Side-chain substitutions in a minibinder for a cyanobacterial YbjN protein

The starting design is a 63-residue minibinder that lays two helices against a mostly helical face of its target, a YbjN domain-containing protein from Cyanophyceae. Every structure and binding outcome here is computed rather than measured.

Target sequence: MVYSEPLIDRSPEGFPGLMEEPPRYVEVVSAVVSSLKEDAAYENHEQGHTWKFTYGSVEVFVHLSGESPEDTLLVWSPVLSLPVAEPAKLMQKLLEKNWSETLEARFCIWNNQVVLNHHRTLEGLSAGEISRAITLVASLADEYDEQLQAEFPKA

Starting binder: QRPETAEDRFLLDAGATLLSDLQTMLRTGKGSEKLVEFTAEIVGMIAKKSPYAAELIAELAKQ

Predicted starting complex, target first:
């Protein structure tokens, strides 16, 4: 007969050392980001967790809003500051690229910048999928930042 | 060899996923040059960080 103290606690939750809890998404993201850049910046704040690192010519941000399935992973990288001389032409090009060139990422506008963005809920998210999202955003941002900046000069 | 950690399992999952993506892009010719290069670089960095992941990734790469 196995006796535990207290006997009436039948929940396996919070049982240190005997049951492993499912990994937290913060641990998964941290492992993936640290494999890319050992010195990646990290902050834990009220709105969640943020990692930042540089790849090539761009900065890449990873944001995790919480640990529940309805919380989100956001991977993003700014590539071009606004305003530009020909904004209508830029916007049409970005929309066309979103169709054919960005897979599960997309160009967006945020805080007066064009950014590459991957944004999804956490449900079903694996370390593999996190690494794929980060890889995609970083590589697309690095590929397009100089091209877009050269083609679309400041206003 | 040191005991496997939770981080080793995450890195294995990440590395295996990216290796599969890399192999698919190389086989099909789909994917930009920069994506292929970065994917390969990350797989290499994962293998350096985790001897556990490196051993299993090398086994998967033979396929």

Along the binder's first helix, F10 and L11 gather around target A31, D13, T17 and L18 follow the target helix from A127 to R132, and R9 and D21 form salt bridges. The second helix runs from K34, near target E143, to K49, near target S35. Each candidate makes one substitution in the current lead, which is at first the starting design.

Is D21N harmful or helpful? Prediction: very harmful, apparently. Binder D21, on the first helix, forms a salt bridge with target R132, and with asparagine there the binder cannot be placed reliably. Asparagine has nearly the same shape but no charge, which suggests that the charge pairing matters.

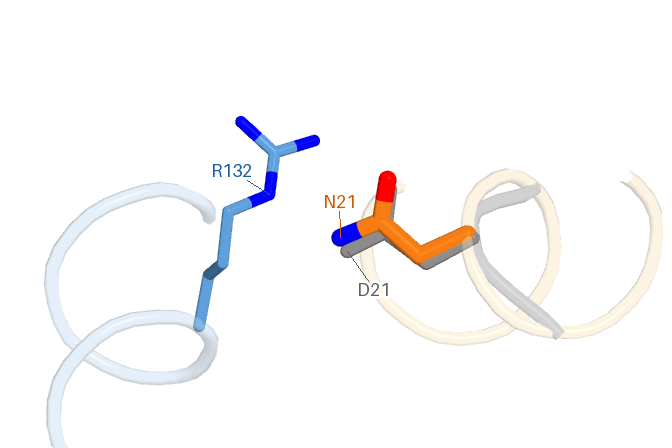
D21N laid onto the earlier design's pose beside target R132, with the old side chain gray, the new one orange and the target blue. Only one of the repeated predictions is pictured each time, with dashes for its possible hydrogen bonds; only those that persist from model to model count as bonds in the text.

What does K49Y do to complex formation? Prediction: the complex is strongly disfavoured. The second-helix lysine rests against target S34 and S35, while the tyrosine variant has no dependable binding position. A rigid ring may fit these small polar residues less well than a flexible, charged chain.

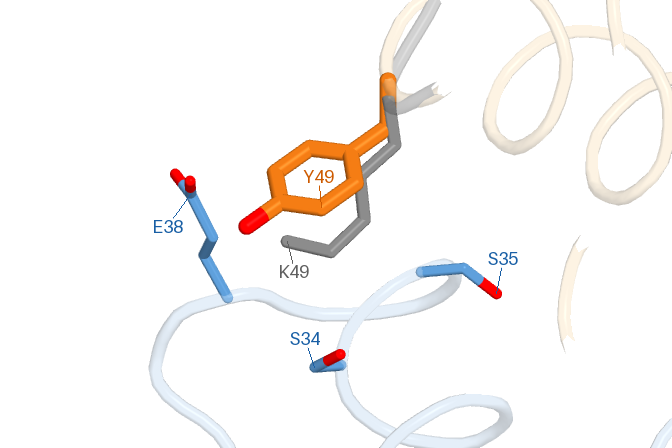
K49Y laid onto the earlier pose, with target S34, S35 and E38.

Is L18H a downgrade from the current lead? Prediction: yes, a large one. Binder L18 sits on the first helix against target S131 and R132, and histidine leaves the arrangement of the complex uncertain. Leucine probably suits the hydrocarbon part of the arginine better than a polar ring does.

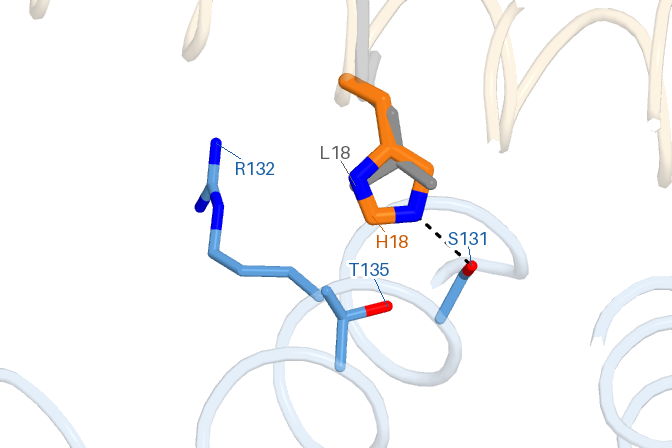
L18H with target S131, R132 and T135.

Should A14Y be a priority when choosing binders to make? Prediction: no, expected binding falls sharply. Binder A14, on the first helix, only grazes target V32, A127, G128 and S131, and no convincing complex emerges with tyrosine. Light contact with several neighbours may signal a narrow space that cannot take a ring.

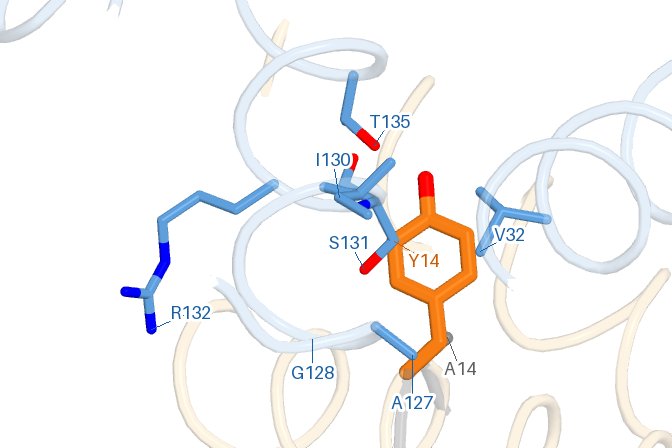
A14Y laid onto the earlier pose, among target residues including V32, A127, G128 and S131.

Does T17S hold the target more tightly? Prediction: seemingly not, as its modelled grip loosens greatly. Binder T17, on the first helix, lies over target G128, but where the serine variant sits is unclear. Serine keeps the hydroxyl and drops a methyl group, which may be needed to cover the backbone that glycine leaves exposed.

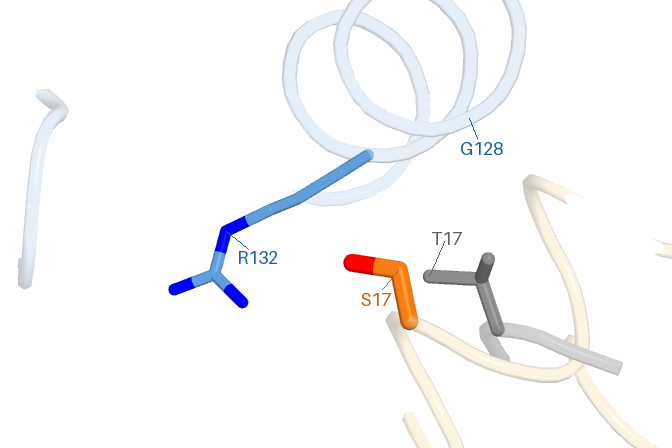
T17S with target G128 and R132.

Is F38A better, worse or the same for binding? Prediction: far better, and it becomes the current lead. On the second helix, phenylalanine contacts target Y55, T135, A138 and S139. Alanine keeps only S139, and binder K49 also loses touch with target S34. Lost contacts do not explain a gain, but one possibility is that the bulky ring keeps the helices from settling comfortably against the target.

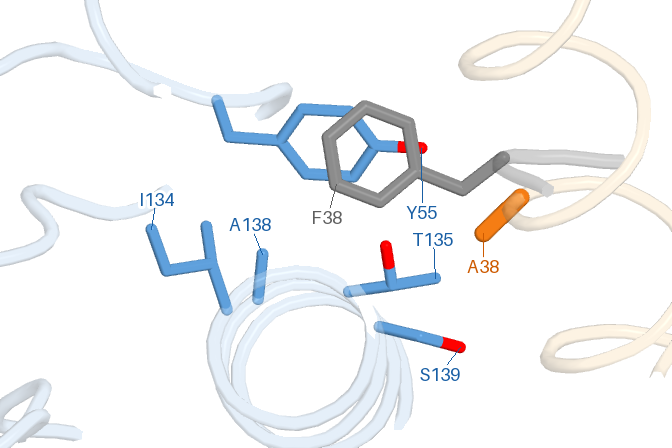
F38A with target Y55, I134, T135, A138 and S139.

With F38A carried forward, does T17Y hurt or help? Prediction: it appears to hurt badly. Tyrosine keeps the contact with target G128 and adds E129, but binder D13 loses its hydrogen bonds to the backbone of target A127 and G128. The larger side chain may wedge this stretch of the first helix away from the target.

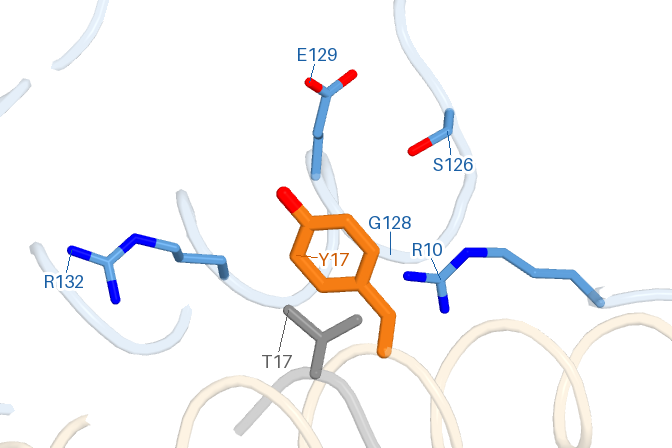
T17Y with target R10, S126, G128, E129 and R132.

How does K49Y affect complex formation in the F38A lead? Prediction: the complex becomes much less favourable. Here the lysine touches only target S35, yet tyrosine again leaves the binder without a reliable placement. The same result on two backgrounds suggests that the trouble is local to position 49.

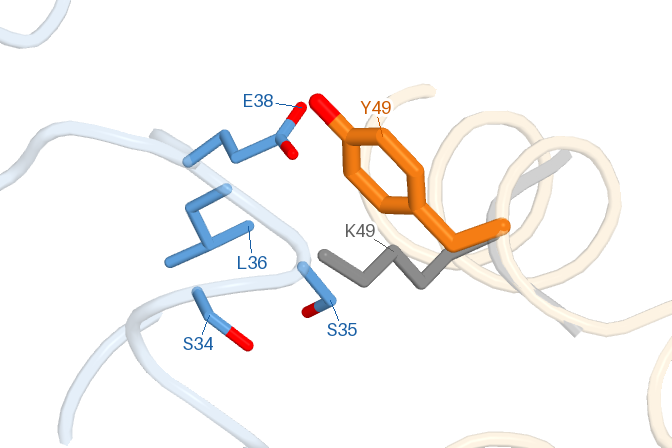
K49Y laid onto the earlier pose, with target S34, S35, L36 and E38.

Should T17E count as a step down from the current lead? Prediction: yes, a steep one. Threonine's contact with target G128 gives way to a complex too uncertain to read. Glutamate is longer and negatively charged, plausibly a poor match for a close approach beside target E129.

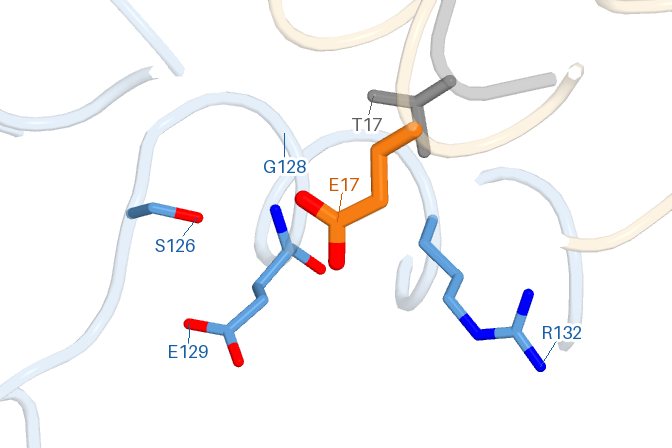
T17E with target S126, G128, E129 and R132.

Is F10G worth prioritizing? Prediction: no, computed binding drops a long way. Binder F10 spreads from the first helix across target P23, E27, V28 and A31, whereas glycine just brushes A127. Binder R9 gains a salt bridge to target E20, apparently too little compensation. Glycine removes nonpolar packing and may also make the helix less stable.

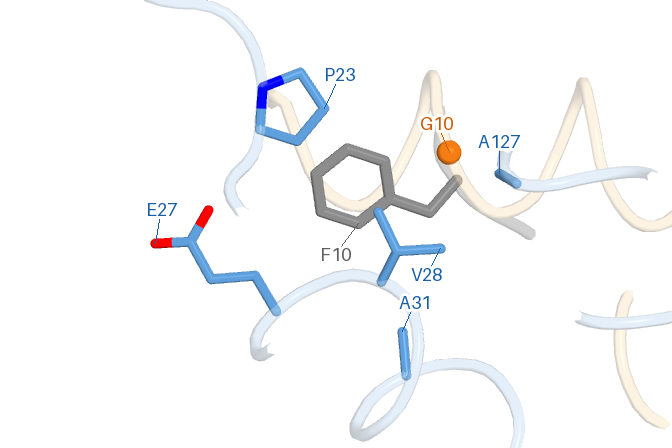
F10G with target P23, E27, V28, A31 and A127.

Does D21Q give a firmer hold on the target? Prediction: seemingly not, with a much weaker hold expected. Glutamine cannot replace aspartate's salt bridge to target R132, and the variant finds no trustworthy position. Both neutral amides fare badly here, strengthening the case for a negative charge.

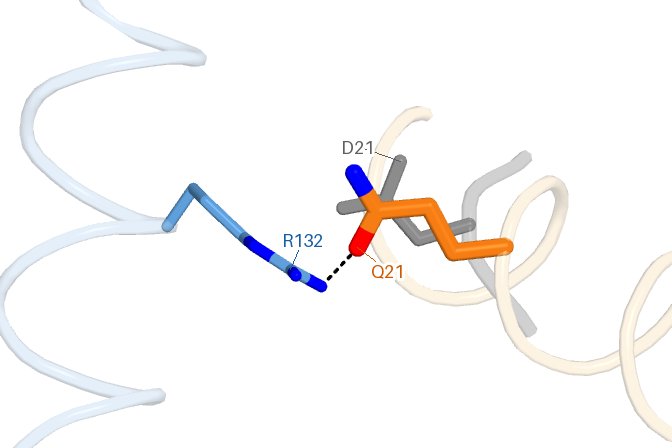
D21Q with target R132.

Does L35K bind better than the current lead, worse or the same? Prediction: far worse. Binder L35, on the second helix, nestles against target L136 while its backbone hydrogen bonds to S139. The lysine variant's placement is doubtful, perhaps because it would bury a charge against a hydrophobic surface.

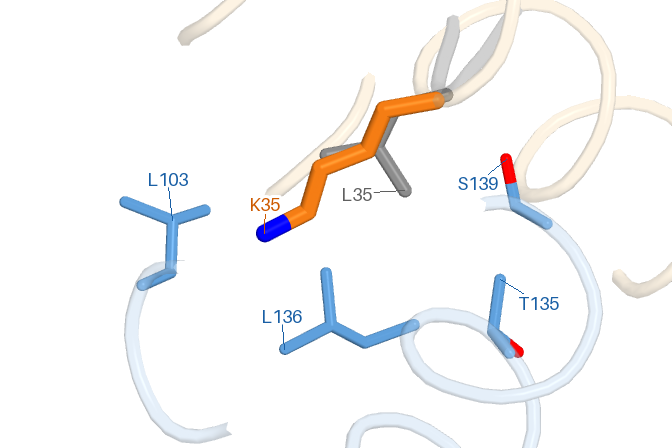
L35K laid onto the earlier pose, with target L103, T135, L136 and S139.

Is L18H helpful or harmful alongside F38A? Prediction: very harmful, it seems. Leucine still meets target S131 and R132 in this lead, and histidine again yields no well-defined complex. Making room at position 38 does not appear to ease the preference for leucine here.

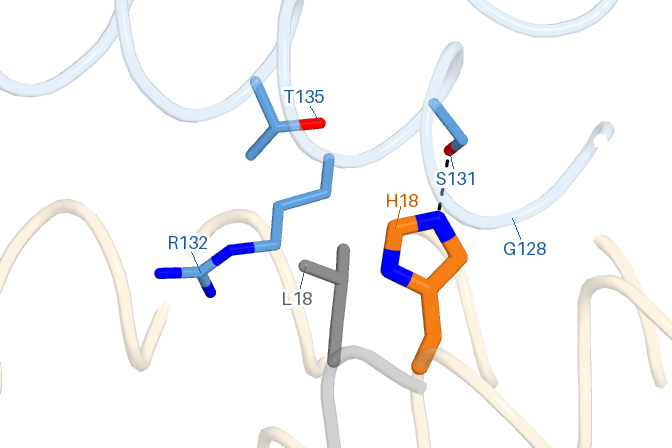
L18H with target G128, S131, R132 and T135.

What happens to complex formation with F10I? Prediction: it is favoured, and F10I joins F38A in the current lead. Isoleucine reaches the same target residues as phenylalanine: P23, E27, V28 and A31. Elsewhere, binder L18 picks up target T135 and binder R9 pairs with target E20. That salt bridge also appears with glycine, so it is unlikely to be the whole explanation. A compact hydrophobic side chain may cover the patch while letting the helix sit more snugly.

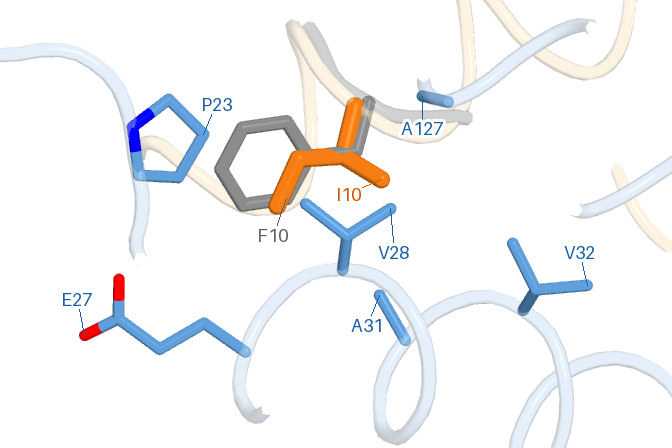
F10I with target P23, E27, V28, A31, V32 and A127.

Is L35W a downgrade from this lead? Prediction: yes, it is. Tryptophan retains leucine's contact with target L136 and extends to L103 in a loop, but the backbone of binder K34 loses a hydrogen bond to target S139. The large ring may buy its extra reach by nudging the second helix out of position.

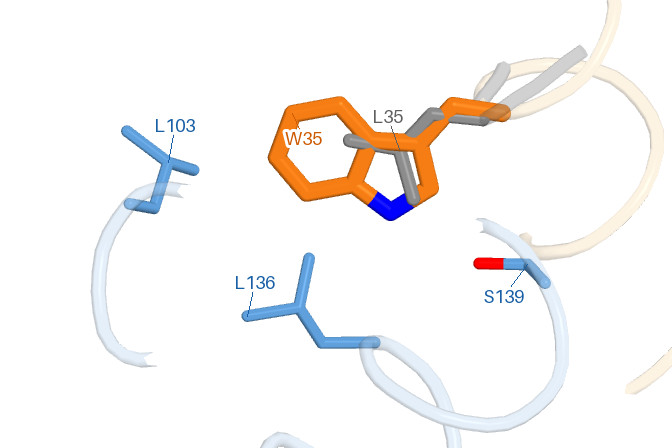
L35W with target L103, L136 and S139.

Does T17V deserve priority? Prediction: not particularly, since expected binding is about the same, and the lead keeps threonine. Both side chains lie against target G128. Valine has threonine's branched shape without the hydroxyl, so, taken with serine, tyrosine and glutamate, it suggests that size and shape matter here more than hydrogen bonding.

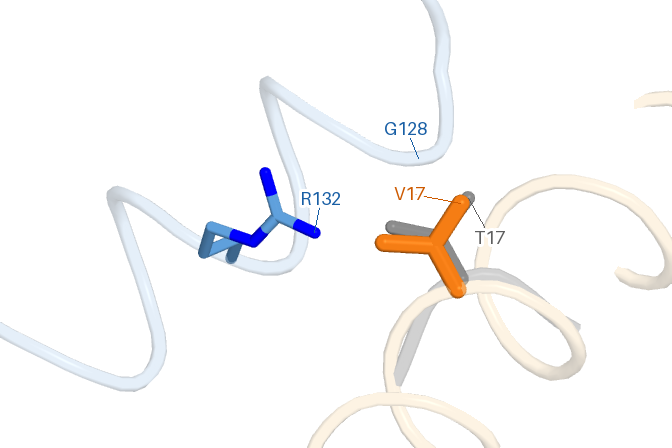
T17V with target G128 and R132.

Does D13A grip the target more tightly? Prediction: seemingly not, as the modelled grip stays similar, and the lead keeps aspartate. In this lead, first-helix D13 rests on target A127, while alanine makes only glancing contact with A127 and G128. The aspartate side chain therefore seems to contribute little on balance.

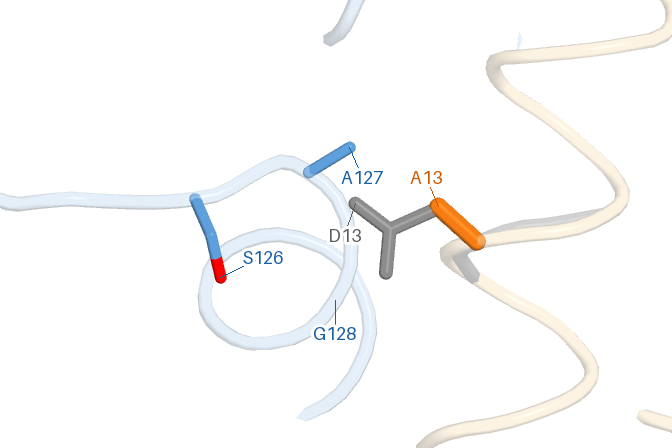
D13A with target S126, A127 and G128.

Is I42N better, worse or the same as the current lead? Prediction: better, and it is carried forward. Second-helix I42 contacts target L36 and T135, and asparagine keeps L36 while hydrogen bonding to T135. Binder L11 gains contact with target S35, and binder I46 with target L36. In exchange, binder L18 leaves target T135, and target S139 loses both its contact with binder A38 and its hydrogen bond with the K34 backbone. Giving the threonine hydroxyl a polar partner may explain the gain, though the wider rearrangement could contribute too.

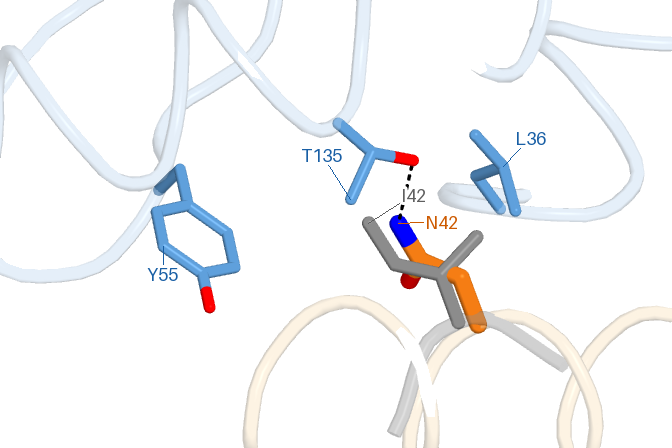
I42N with target L36, Y55 and T135.

The best design overall combines F10I, F38A and I42N. It is predicted to bind far better than the starting design, and its interface is modelled with confidence.

Final binder: QRPETAEDRILLDAGATLLSDLQTMLRTGKGSEKLVEATAENVGMIAKKSPYAAELIAELAKQ

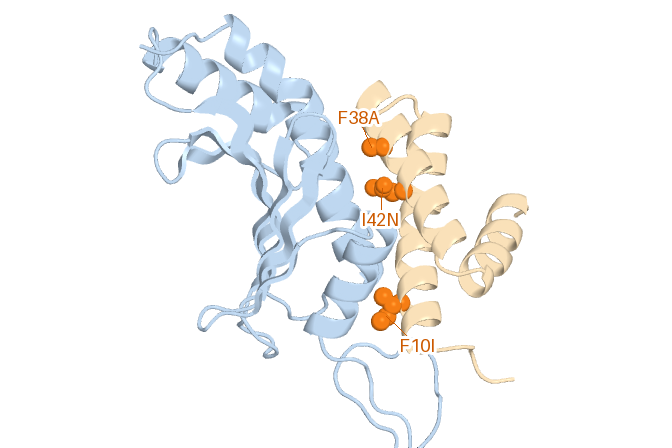
The whole final complex, with the target pale blue, the binder pale orange and the side chains that differ from the start as orange spheres.

So what does this target want from a binder? On the first helix, the predictions favour a hydrophobic side chain at position 10 against target P23, V28 and A31, with isoleucine ahead of phenylalanine and glycine far behind. They favour a small alanine at 14 near target S131, a compact branched threonine or valine at 17 over target G128, leucine at 18, and a negatively charged aspartate at 21 to pair with target R132. Position 13 is more forgiving and accepts alanine.

On the second helix, the predictions favour leucine at 35 against target L136, a small residue at 38, asparagine at 42 to hydrogen bond with target T135, and lysine over tyrosine at 49. Binder L11, S32, K34, M45 and I46 complete the modelled interface, but no candidate tests alternatives to them. The choices to avoid, on these predictions, are large rings at 14, 17, 35, 38 and 49, histidine at 18, serine or glutamate at 17, lysine at 35 and a neutral amide at 21. Close fit and matched chemistry appear to count for more than how many target residues a side chain can reach.